Mutations at a nanobody interface with a Saprospira grandis ABM domain-containing protein

Target sequence: MKEQKLTIVAQLEVKAEKVEFIKEELFKLVSATRLEEGCITYDLNQDLKDPNSFLIYELWESRALWEQHMQSEHLLAYREAAADALVQFSVQEMQGLEP

Starting nanobody sequence: EVQLVESGGGLVQPGGSLRLSCAASGRTLSDSSMAWFRQAPGQEREFVAGILRGGLLILYADSVRGRFTNSRDNSKNTLYLQMNSLRAEDTAVYYCAADVRSSGKISRDESEYDYWGQGTLVTVSS

Backbone model:
């Protein structure tokens, strides 16, 4: 059975005084995540009008590999470091569509 | 439509423990982000703890981190708040709130939640 690729859109808003701290933590997360098996895309973006808001666009070869990422040491370390800085966070799990 | 009913509030001495429950009906909690807020007399409602849809992330207010544990039991469609080492300043009406939008958002901002329970009173008094 051919596994379906998984698209993830993660969005976060952080406390204004924590923006630079969170950027550094996110850079570490991105670098480590891009080395993982199954990570096709892992792109960090900052909102042009709201510097406290970030979006991560992710593409994974499969849900199983994304679930392994969710248990990785670098993600768990990021979550612990970032917990106090987050104002809100959301994750959308999506399927890519082809015209 | 979602209905949320809190229970488990009561009178407890400082240092004591309580467990609050929030029973949901009309929708499965596993598809929702859930939060606890509280309101002390004369104060604005404040965020206590939240759990993201799917359990992917749990957030706490600084004042309760390490003392309170937010969890849920999807088989019972119930959210729990275990409160340990209670202090007088924890006295408040505690509310359960849910966000059922497709994006599933955990937020410290009360305006981001669609559904609210009636509240349950917790009094911490010597």

Both chains were numbered sequentially, without antibody numbering. The site comprised the target's V87–E93 strand, the preceding L86 and nearby helical residues. Nanobody CDR3 paired with the strand through backbone hydrogen bonds, while CDR2 leucines covered the target's hydrophobic M70, L86 and F89. All structures and binding effects were computed rather than measured.

L59F with R108K was predicted to impair binding relative to the starting design. L59 had rested against target L86, and R108 had hydrogen-bonded to the target backbone at A83, L86 and V87. Lysine offers fewer hydrogen-bonding arrangements than arginine, but the variant could not be placed reliably, leaving the cause uncertain.

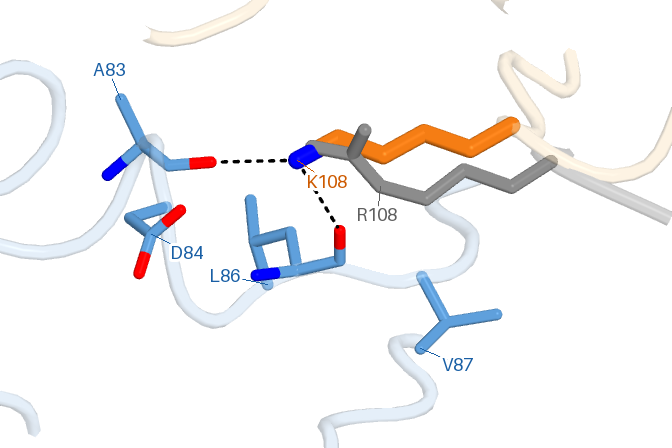
R108K beside target A83, L86 and V87, with the old side chain gray, the new one orange and target residues blue. These views use one predicted model apiece and draw its polar contacts as dashes; the text goes by what most predictions agree on, which may be fewer bonds.

The L56I, L57F and L59Y variant was predicted to bind more weakly than the start. I56 reached target W66, F57 added target M70, R79 and V91, and Y59 added target F89. However, R53 lost its hydrogen bond to target V91 and I106 its packing against F89, suggesting that the larger rings displaced neighboring contacts.

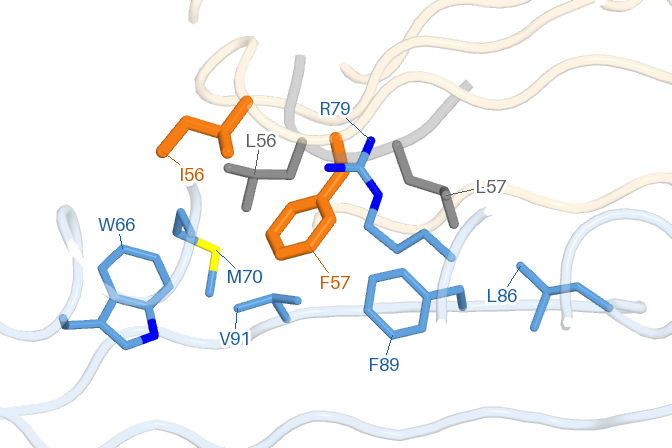
L57F and L56I with target W66, M70, R79 and F89.

Combining R53P, D99N and I106V left predicted binding essentially unchanged. Proline gave up the bond to target V91, valine kept only the backbone bond to target F89, and position 99 stayed off the interface. New links from G104 to target V91 and D62 to target K15 may have compensated. The starting design remained the current lead.

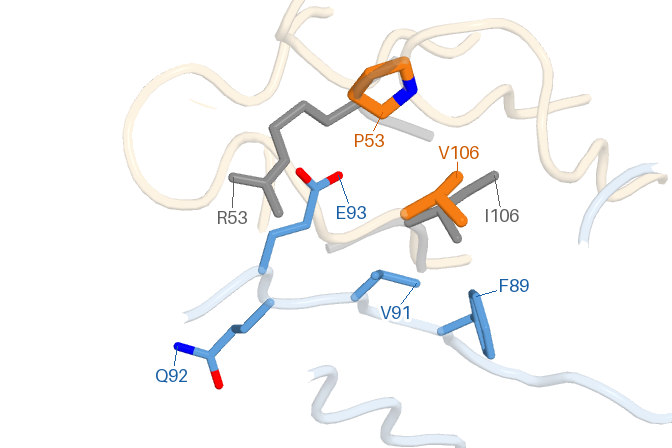
I106V and R53P with target F89 and V91.

L56P, S103N and S107N together were predicted to impair binding severely. The original residues had engaged target M70, R79, Q92 and Q88, and no dependable binding geometry emerged for the variant. Proline might have distorted CDR2, or asparagine might have fitted poorly where S107 had hydrogen-bonded to target Q88.

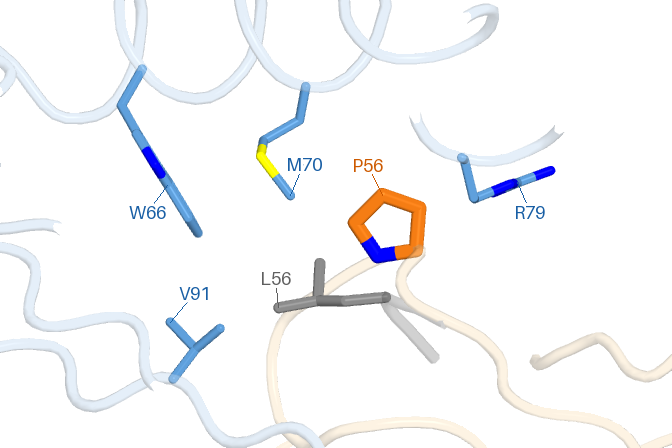
L56P near target M70 and R79.

With I106A and S107I, the nanobody was predicted to bind much more weakly. Its placement was uncertain, but alanine would offer less surface to target F89, and isoleucine lacks serine's hydroxyl for bonding to target Q88.

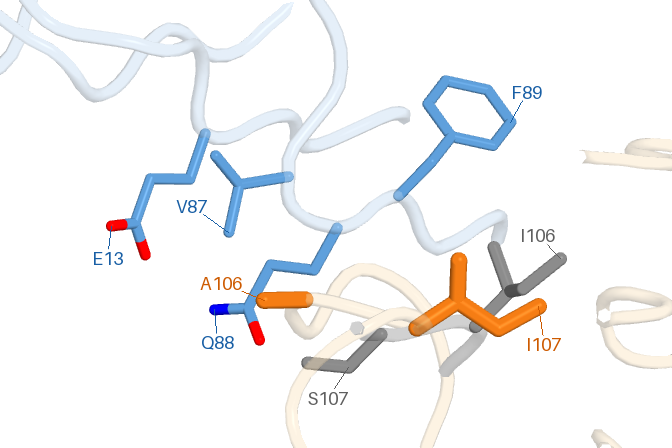
I106A and S107I laid onto the earlier design's pose, beside target Q88 and F89.

G55D with K105T was predicted to improve binding. D55 made no consistent contact, and the shorter T105 still touched target Q88 but no longer S90. Elsewhere, R53 gained a salt bridge to target E93, and E112 met target Q88. The benefit may have been indirect, perhaps reflecting threonine's preference for strand conformations. This variant became the current lead.

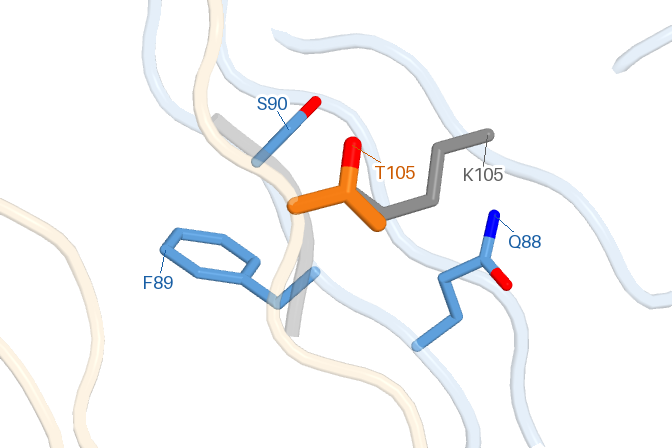
K105T beside target Q88, F89 and S90.

Adding L59E and S102D was predicted to weaken binding sharply. No convincing complex was obtained. S102 had made no lasting contact, whereas L59 had covered target L86, so an unfavorable charge on that hydrophobic patch was a plausible cause.

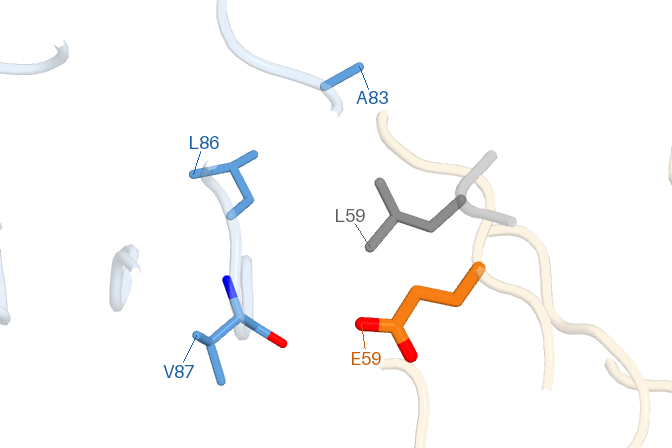
L59E near target A83, L86 and V87.

The R53Q and S107Y pair was predicted to bind far more weakly than the current lead. Its orientation was unresolved. Neutral glutamine could not preserve the salt bridge to target E93, and tyrosine may have been too large for serine's place beside target Q88.

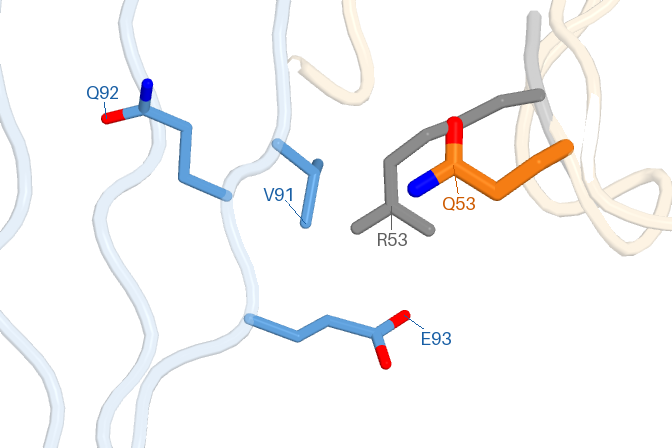
R53Q with target V91, Q92 and E93.

For L59F, S103N and E112Q, the prediction was a large loss of binding. F59 shifted from target L86 to V87 and Q88, Q112 lost contact with target Q88, and N103 still met target Q92. Leaving the hydrophobic L86 contact may have contributed.

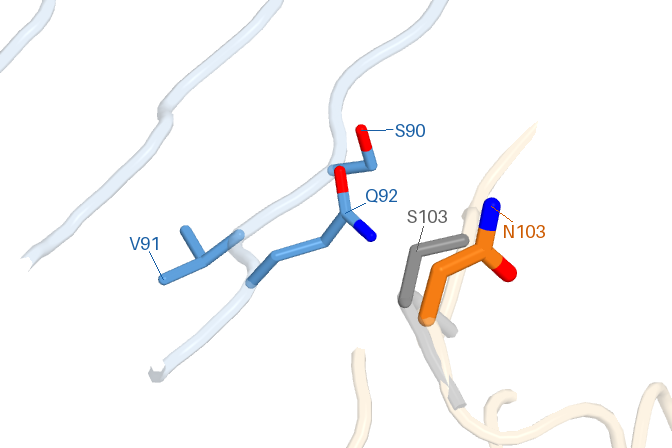
S103N beside target S90 and Q92.

L52M, R53P and R108Y had little net effect on predicted binding and were not retained. M52 extended its packing from target F89 to S90 and V91, possibly offsetting the loss of R53's bonds to target V91 and E93. Y108 kept the backbone pairing with target V87 but lost the bond to L86, while R65 exchanged its salt bridge with target D84 for a hydrogen bond to A83.

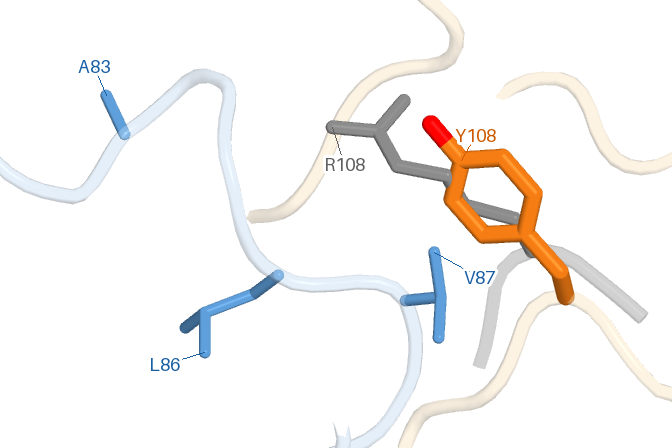
R108Y with target A83, L86 and V87.

The variant carrying L52M, L57M and S103I was predicted to bind more tightly. Each position kept its partners and added others on the target: S90 and V91 for M52, L86 for M57, and S90 for I103. The D55 backbone also bonded to target R79, and L56 met target V91. Flexible methionines plausibly followed this surface without crowding it, although no mutation was tested alone. All three joined the current lead.

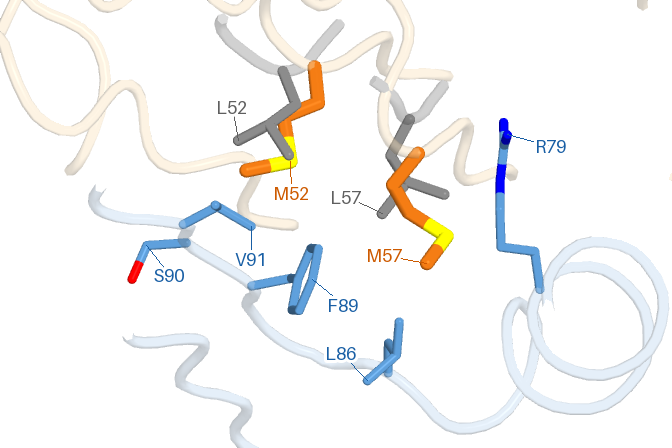
L57M and L52M with target R79, L86, F89 and V91.

V100T with I106V made no appreciable difference to predicted binding, and neither was kept. Position 100 remained out of steady contact, while valine preserved both the backbone bond and the packing with target F89, consistent with a conservative replacement.

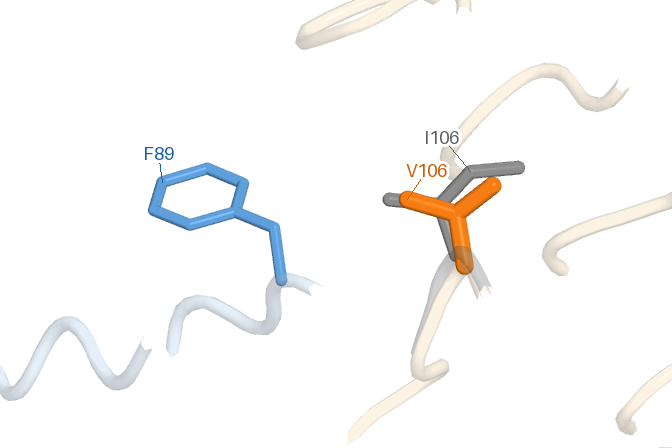
I106V beside target F89.

Introducing R53Y and I106Y was predicted to impair binding greatly. The variant had no reliable docked arrangement. Because losing R53's contacts had been tolerated with proline, tyrosine's bulk, perhaps at 106 against target F89, seemed a likelier explanation than the missing arginine alone.

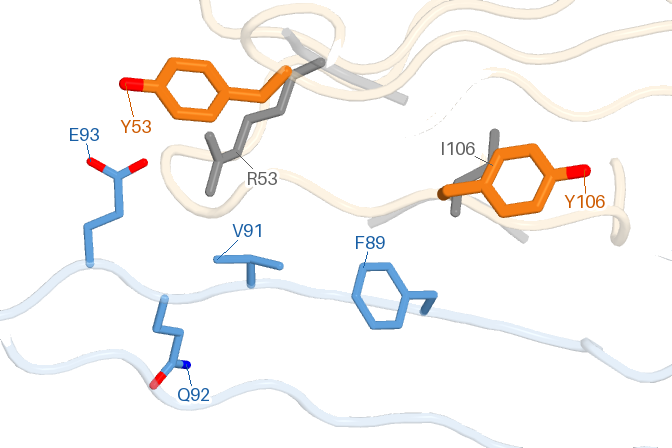
I106Y and R53Y with target F89, V91 and E93.

R53L, T105V and S107T gave much weaker predicted binding. The replaced residues had engaged target Q88, S90, V91 and E93, but the new contacts could not be established. Two polar side chains became nonpolar and position 107 gained a methyl branch, any of which might have disturbed the fit along the strand.

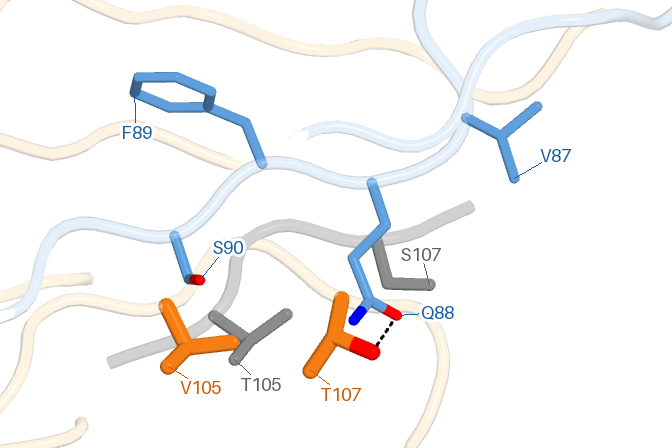
T105V and S107T beside target Q88 and S90.

With G104P, I106V and R108Y, predicted binding stayed about level, and the current lead was unchanged. V106 and Y108 kept their backbone bonds to target F89 and V87, and P104 added one to target V91. This longer pairing may have balanced the losses, which included packing on target F89 and hydrogen bonds from R53 and R108.

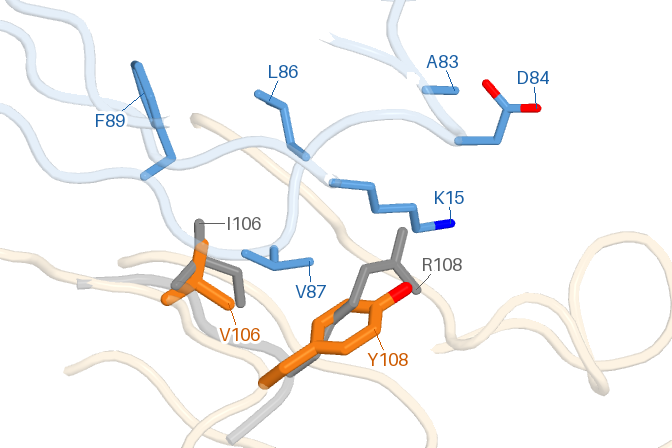
R108Y and I106V with target A83, L86, V87 and F89.

I103N with S107R was predicted to impair binding substantially. R107 still hydrogen-bonded to target Q88, but E112 lost its contact there, and N103 only grazed target S90 and Q92, where isoleucine had packed. Looser packing may have contributed, though the contacts did not fully explain so large an effect.

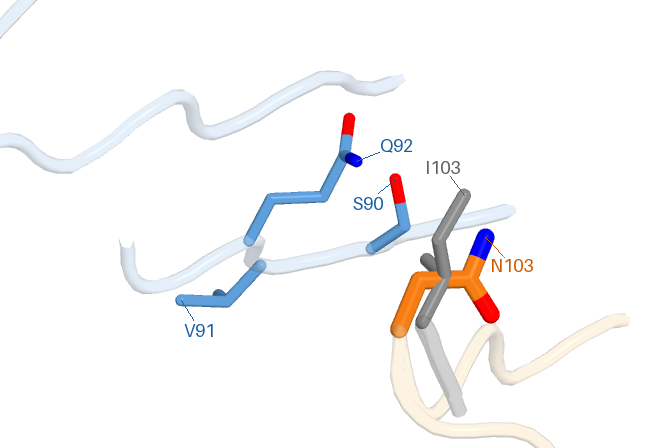
I103N near target S90, V91 and Q92.

The best design carried L52M, G55D, L57M, S103I and K105T. It was predicted to bind far more tightly than the start, with moderate confidence in its modelled interface.

Final nanobody sequence: EVQLVESGGGLVQPGGSLRLSCAASGRTLSDSSMAWFRQAPGQEREFVAGIMRGDLMILYADSVRGRFTNSRDNSKNTLYLQMNSLRAEDTAVYYCAADVRSIGTISRDESEYDYWGQGTLVTVSS

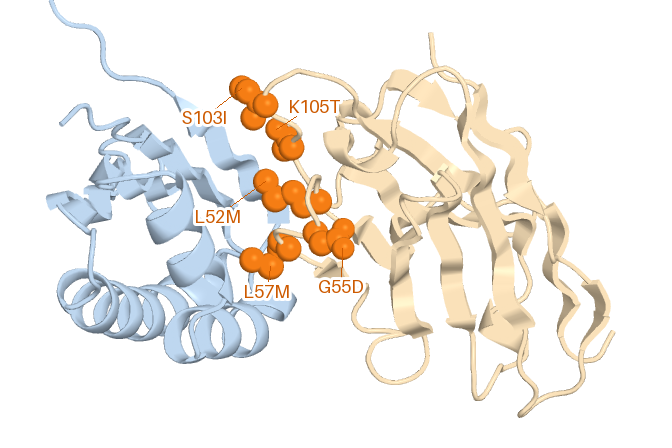
The final complex, with the target pale blue, the nanobody pale orange and side chains differing from the start as orange spheres.

Overall, the predictions favored backbone pairing of nanobody positions 106 and 108 with target F89 and V87, flanked by nonaromatic hydrophobic packing: methionine at 52 and 57, leucine at 56 and 59, and isoleucine at 103. D55 and T105 were favored as a pair. Position 106 accepted isoleucine or valine, and 108 arginine or tyrosine, while R53's salt bridge appeared dispensable when other contacts were gained. Every variant that replaced L59 or the small, polar S107, or placed asparagine at 103, was predicted to bind more weakly, as were those with alanine or tyrosine at 106. These changes always came with other mutations, so their individual costs were inferred, but the predictions favored avoiding them.